User: The target is an ester cyclase: MQFKIEEIEKGLKKYSDEKASVENHLEIFDTLAFQVFSNQEWVRLHESHSDSIKVNWPDGHQSFGINTYNENLKALFVYAPDTKIISHPMKFGSGEFTCVMGIVTGTFSKPMPIAGGKFIQPTGKKYSIPMCTVGHWKNGVIAEEWLYWDNAAFMKQIGLTP

The starting nanobody, with both chains numbered sequentially, is: QVQLQESGGGLVQAGGSLRLSCAASGTDKTFNTMGWYRQAPGKERELVAGIVGGFLILYADSVKSRFTISRDNAKNTVYLQMNSLKPEDTAVYYCAAIYAADVDTDYWGQGTQVTVSS

In silico complex, binder last:
Amino acid sequence: MQFKIEEIEKGLKKYSDEKASVENHLEIFDTLAFQVFSNQEWVRLHESHSDSIKVNWPDGHQSFGINTYNENLKALFVYAPDTKIISHPMKFGSGEFTCVMGIVTGTFSKPMPIAGGKFIQPTGKKYSIPMCTVGHWKNGVIAEEWLYWDNAAFMKQIGLTP
Amino acid sequence: QVQLQESGGGLVQAGGSLRLSCAASGTDKTFNTMGWYRQAPGKERELVAGIVGGFLILYADSVKSRFTISRDNAKNTVYLQMNSLKPEDTAVYYCAAIYAADVDTDYWGQGTQVTVSS
């Protein structure tokens, strides 16, 4: 009897600790989305992401390192400077993983630089796109991230395709 | 020194295919904005395909559904798969790259000739 009680208590504590860890990770990610990303507070990106972050992008390519990730995030604000993540309608986690669906909005209001010294002129059109982020957390930050959104819908909304 | 080197050009019959490669060297950073341009004799250089900010992909209307841009960040290389080639696709093809938040520094390759015979 004594051994069974200790095993149950140990199992309950492990479950409680995992739940608290997931809740903490989700709270850190909310701060990233609503404050750090939406207000372009790039010096705070390390609060949620590893210096060696591995990012899996929606088209299947990968990038490595927080500086490359930061440059990719900044690029959106060049042509859509009012970009914000406005809500997280769905979020959950299990173990070392989180999954968050956010709504990102903005306006194609500034010239979009493309390689070779050219720009696509702004259409003035707004976008609102669901975006899913899966995070693998280690040592209190995301070590690997998977990003999903419908890029064709984004292009259509900002007026680059019919 | 940062260098972009194109390869994969050549002579091909109409309806054929080519795959262009552009390898970046002399840098630790992966470019987030890159593209393929082409210039036919007597014409202005035009964008063929591009990747903007790491994820937005653009194509010229004249090459949609026939050309595909892709990349391999581990090799710091961008590709252009060109299918169903037409004589009108005959041009020198150039690779270009920038960091989208720093538009003051453009990097260009030397170009590779693509010739499509009828």

Advisor: All structures and outcomes here are a model's predictions, plausible but untested by experiment.

User: What does N32T, in the binder's CDR1, do?

Advisor: Predicted binding is about the same. N32 hydrogen-bonds to the backbone of target E71, whereas threonine rests against E71 and N72. Binder A100 picks up a bond to E71, which may compensate. The starting design remains the incumbent.

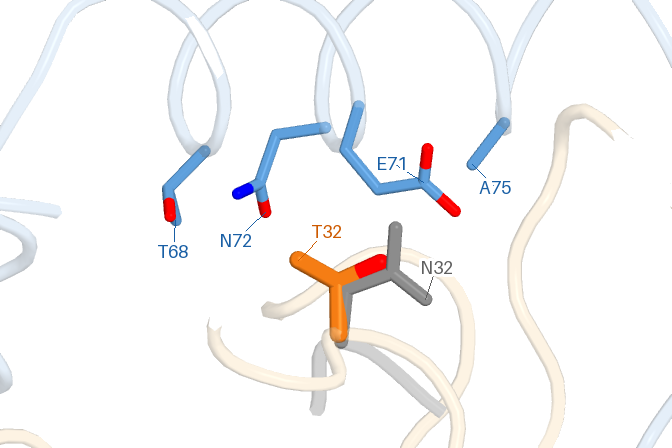
N32T near target T68, E71, N72 and A75, with the old side chain gray, the new one orange and target residues blue. Throughout, dashed lines are the polar contacts of just the one model drawn; some don't hold up in repeat predictions, and the text doesn't count them.

User: How about N32K, G53Q, A100L and D106F together?

Advisor: This candidate scores level with the incumbent and is not kept. The binder shifts: K32 leaves target E71 for H61, Q53 reaches Y79, L100 loses A75, and F106 lies against G117 without aspartate's hydrogen bond. Gains and losses may simply cancel.

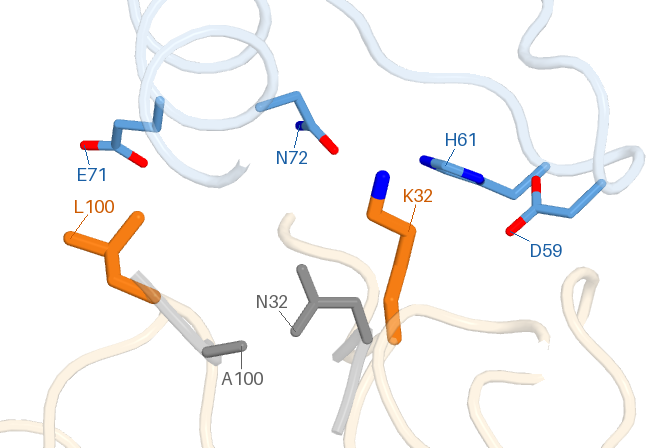
N32K and A100L near target D59, H61, E71 and N72, with the old binder overlaid on the new pose.

User: And D106A alone, in CDR3?

Advisor: It is expected to be a stronger binder and becomes the incumbent. Alanine gives up the hydrogen bond to target G117 but still touches G116, while binder I98 moves from A115 to P113 and I114. Holding a charge against this glycine-rich stretch may cost more than the bond repays.

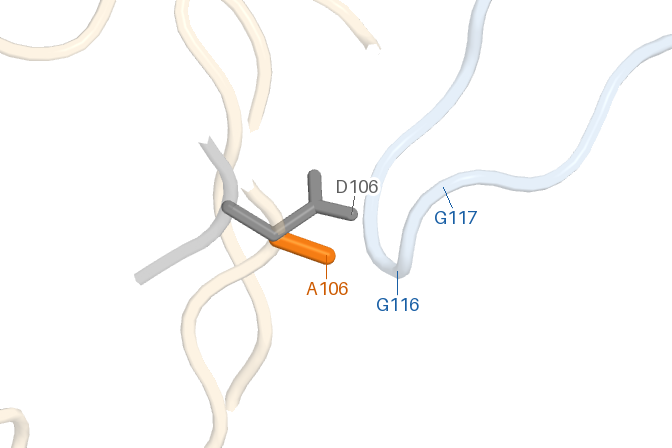
D106A beside target G116 and G117.

User: What about N32H with M34L, both in CDR1?

Advisor: The pair comes out behind in the prediction. H32 leans on target A75, which asparagine only grazed, and L34 loses methionine's faint touch on A115. The binder shifts, gaining a salt bridge to target K118 but losing contacts with H61 and F119. Neither change can be blamed individually.

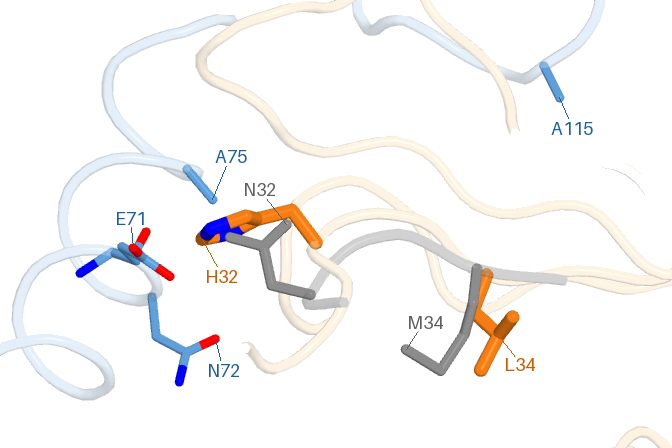
N32H and M34L with target E71, N72, A75 and A115.

User: Suppose we combine L58Y in CDR2 and I98P in CDR3.

Advisor: That is far less likely to bind, by the model, which finds no reliable placement. In the incumbent, L58 touches target M155, and I98 meets P113 and I114. Proline could distort CDR3, or tyrosine could crowd its site.

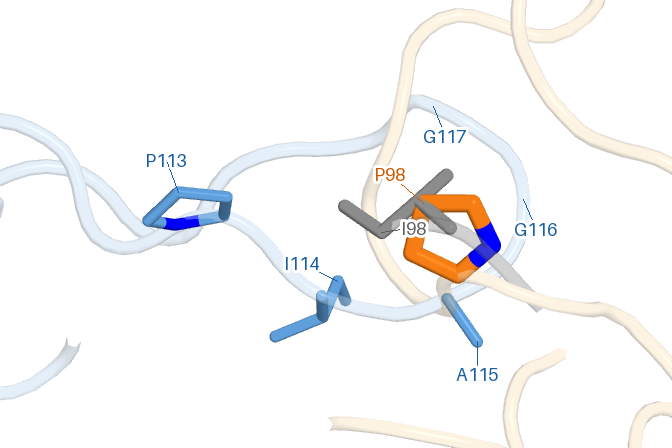
I98P overlaid on the earlier pose, beside target P113 through G117.

User: What happens with F55M in CDR2?

Advisor: The prediction is essentially unchanged, so the incumbent stays. Methionine contacts target W57 and W149 just as phenylalanine does, suggesting that a flexible hydrophobic chain can stand in for the ring.

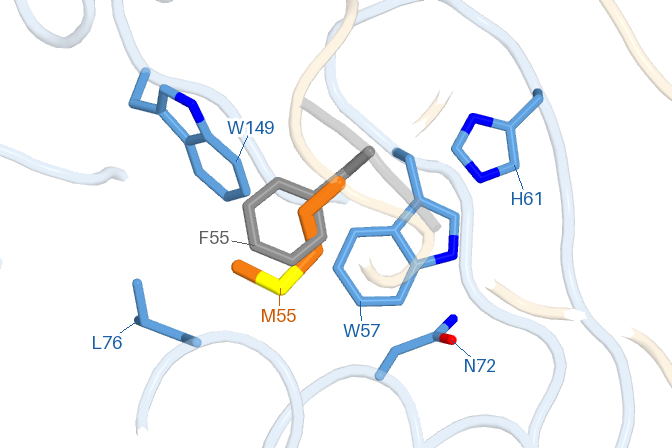
F55M among target W57, H61, N72, L76 and W149.

User: And F55S, with G35V in CDR1?

Advisor: Predicted binding is much weaker. S55 bonds to target N151 through its backbone but leaves both tryptophans, while V35, like glycine, only brushes A115. Lost hydrophobic burial is a plausible cause, though valine may also disturb the nanobody's fold.

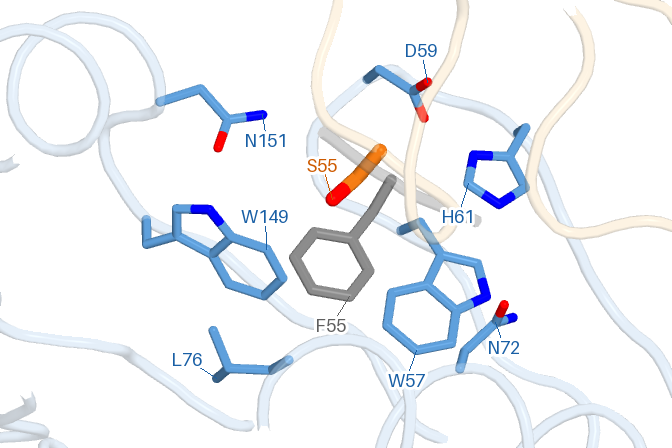
F55S among target W57, D59, H61, N72, L76, W149 and N151.

User: How do N32D, T33D, G53F and I98F fare together?

Advisor: They score far below the incumbent, with no dependable pose. T33 and I98 both normally touch target I114, so the candidate introduces a charge and a bulky ring near a nonpolar patch. D32 might also repel target E71, and F53 might crowd N72 and A75.

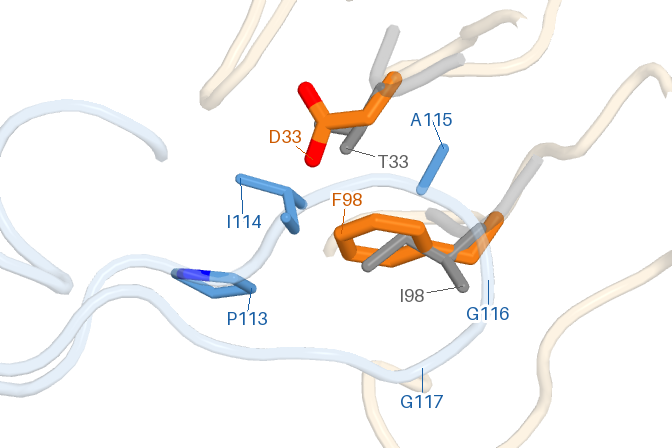
I98F and T33D overlaid on the earlier pose, beside target P113 through G117.

User: What of T33S and G35I in CDR1, plus G54R and I57V in CDR2?

Advisor: This is expected to be a much weaker binder, and the model cannot settle on a complex. G54's backbone bonds to target H61, where arginine may not fit. The candidate also trims side chains touching target I114 and D59 and adds bulk near A115, so the cause is unresolved.

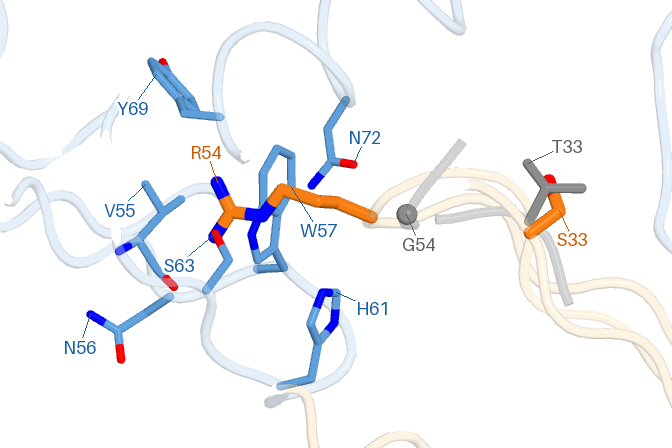
G54R and T33S overlaid on the earlier pose, with target V55, N56, W57, H61, S63, Y69 and N72.

User: Consider G53Q in CDR2 with V103L in CDR3.

Advisor: It comes out far behind in the prediction. Where glycine made little contact, Q53 touches target A75, L76 and Y79, hydrogen-bonding to the last two. L103 keeps valine's partners, P113 and F119, though binder I98 loses I114. These contacts do not explain so large a drop.

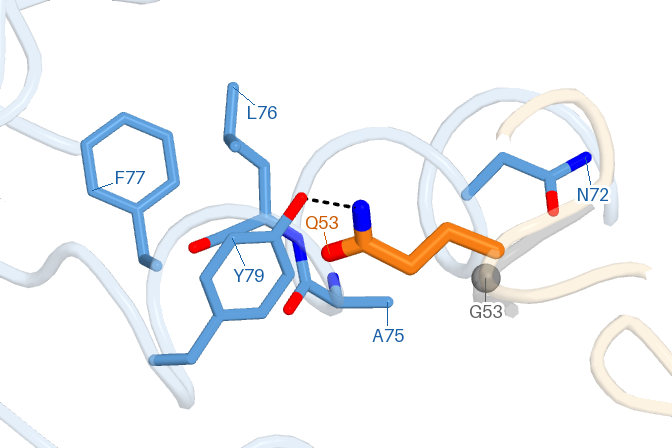
G53Q near target N72, A75, L76, F77 and Y79.

User: What does A106T do in CDR3?

Advisor: It is less likely to bind, by the model. Threonine still meets target G116, but binder I98 loses I114 and V103 loses F119. Its branched side chain may nudge CDR3 out of position.

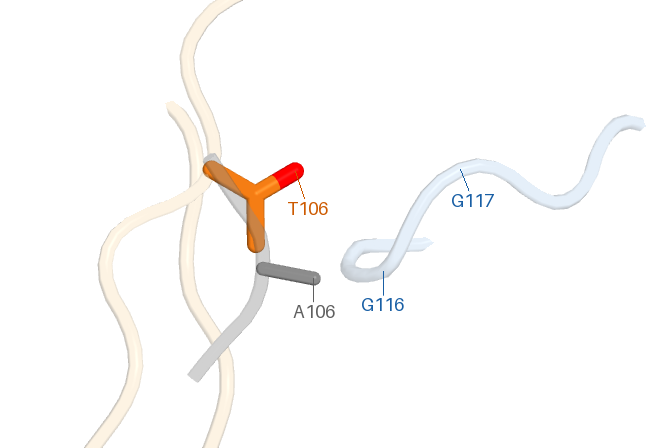
A106T beside target G116 and G117.

User: And T33P in CDR1?

Advisor: Predicted binding is far weaker. Proline keeps threonine's contact with target I114, yet the binder's G54, I98 and A100 lose H61, P113 and A75 respectively. A constrained backbone lacking its amide hydrogen may unsettle the neighboring loops.

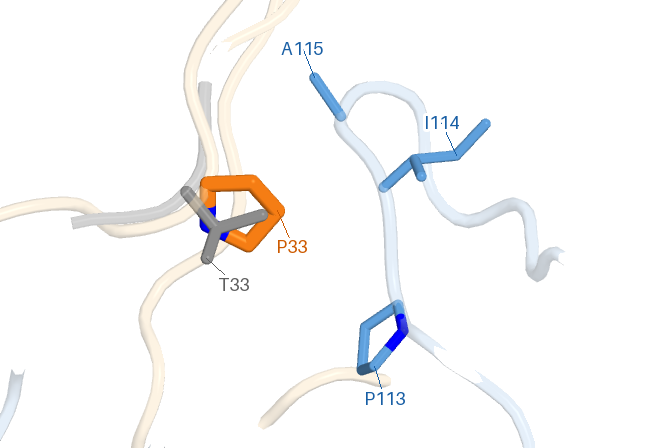
T33P against target P113, I114 and A115.

User: What if T33I, F55M, I98Q and A106S come together?

Advisor: They score about even with the incumbent, which stays. I33 extends from target I114 to P113 and A115, and M55 leaves W57 for L76, M131 and F154, retaining W149. Q98 trades nonpolar contacts for hydrogen bonds to the G116 and G117 backbone, while S106 still touches G116. The contacts leave the tie unexplained.

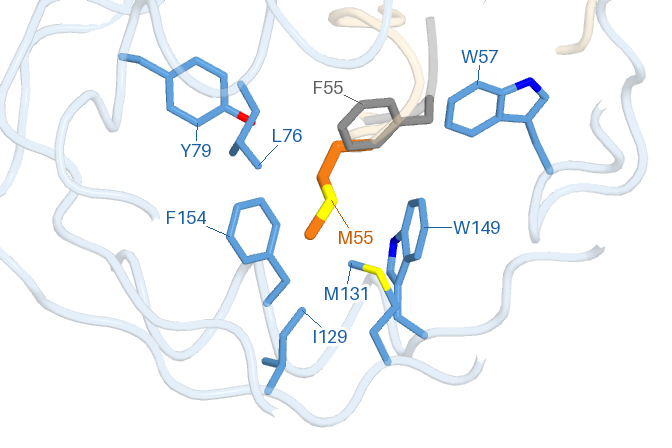
F55M among target W57, L76, Y79, I129, M131, W149 and F154.

User: How does V52S, in CDR2, compare?

Advisor: It is expected to be a weaker binder. Valine nestles against target M112 and I114, and serine replaces that with a hydrogen bond to the P113 backbone. The bond apparently cannot make up for the hydrophobic contact.

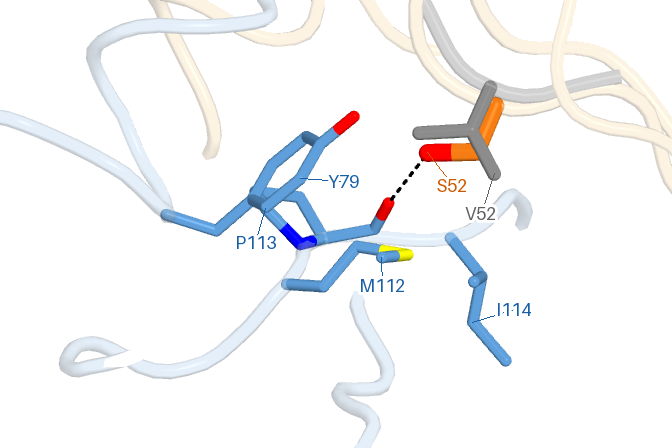
V52S near target Y79, M112, P113 and I114.

User: What about T33I with A100V, in CDR3?

Advisor: This candidate comes out ahead in the prediction and becomes the incumbent. I33 adds target P113 to I114, and V100 adds E71 to A75. CDR2 also resettles: G54 bonds to target N72 instead of H61, and F55 leaves W57. Larger nonpolar side chains may fill the interface better, though their separate effects are unknown.

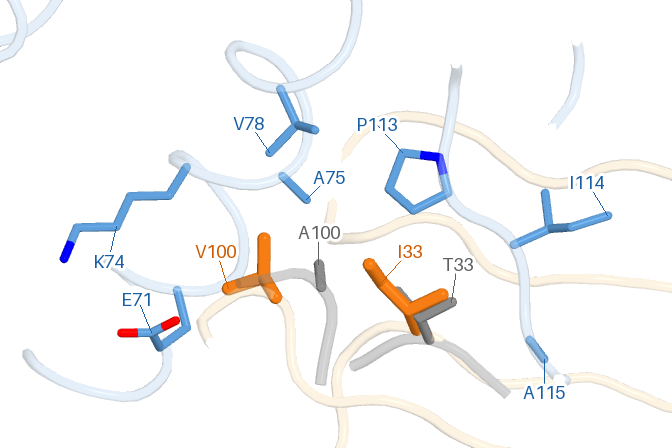
A100V and T33I with target E71, K74, A75, V78, P113, I114 and A115.

User: On that incumbent, what do T30I, M34L, F55M and I98Q do?

Advisor: Predicted binding is stronger, and all four are carried forward. M55 gives up phenylalanine's contacts with target F37 and L73 but gains I129 and F154, keeping L76, M131 and W149. Q98 exchanges P113 for bonds to the G116 and G117 backbone. In CDR1, I30 and L34 only skim target T68 and A115, like their predecessors. Positions 55 and 98 are plausible contributors, but both changes also appear in an earlier tie, so context seems to matter.

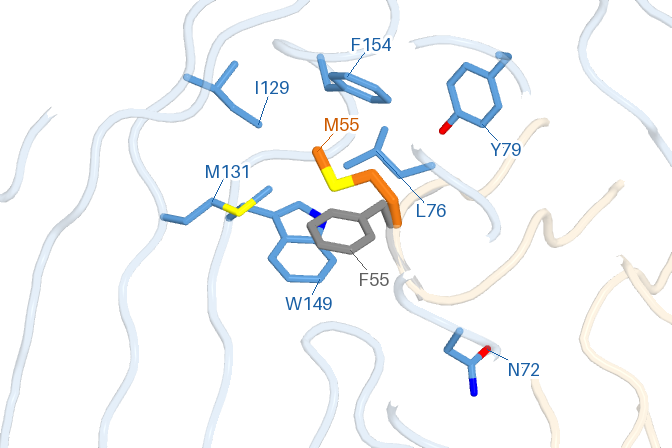
F55M among target N72, L76, Y79, I129, M131, W149 and F154.

User: And reverting with I33T, L34M, M55F and V100A?

Advisor: That scores below the incumbent. T33 loses target P113, F55 retains only W149 from the hydrophobic pocket, and G54 no longer bonds to N72. M34 and A100 keep the same partners as before. Reduced nonpolar contact is a reasonable explanation, though no single reversion is isolated.

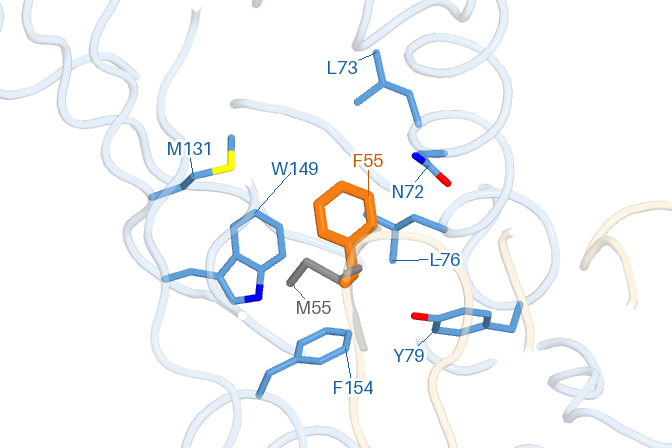
M55F among target N72, L73, L76, Y79, M131, W149 and F154.

User: Which design is best overall?

Advisor: The one carrying T30I, T33I, M34L, F55M, I98Q, A100V and D106A. It has a confidently modelled interface and is expected to be a much stronger binder than the start.

Its sequence is: QVQLQESGGGLVQAGGSLRLSCAASGTDKIFNILGWYRQAPGKERELVAGIVGGMLILYADSVKSRFTISRDNAKNTVYLQMNSLKPEDTAVYYCAAQYVADVDTAYWGQGTQVTVSS

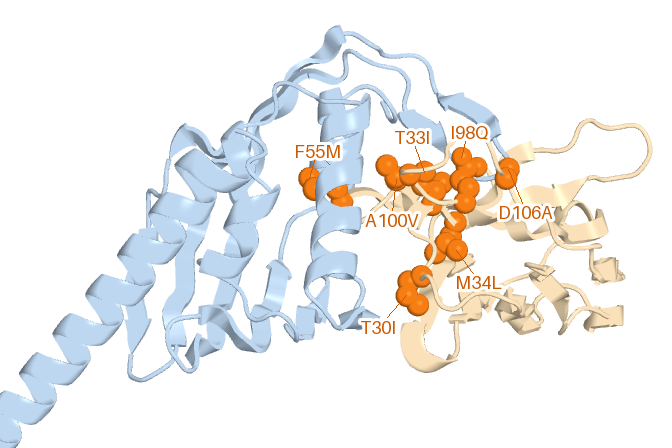
The whole final complex, with the target pale blue, the binder pale orange and changed side chains as orange spheres.

User: What does this target want from a binder?

Advisor: The predictions favor hydrophobic side chains in CDR2. Binder M55 occupies the pocket of target L76, I129, M131, W149 and F154, flanked by L56 against M112, F154 and M155, and V52 against Y79 and M112. Glycine at binder 54 bonds to target N72 through its backbone.

Along target P113 to G117, they favor nonpolar I33 and V103, a small alanine at 106, and Q98 offering hydrogen bonds to the backbone. Binder V100 covers target A75. In the framework, Y37 and W108 meet target A115 and G116, while R71 and N73 bond to H61 and Q62.

The predictions argue against proline at binder 33, serine at 52, and aspartate or threonine at 106. Serine at 55, proline or phenylalanine at 98, and larger residues at 35, 53 or 54 are also suspect, though only from combined changes. An extra hydrogen bond is not enough by itself, and seems a poor trade for hydrophobic contact around CDR2.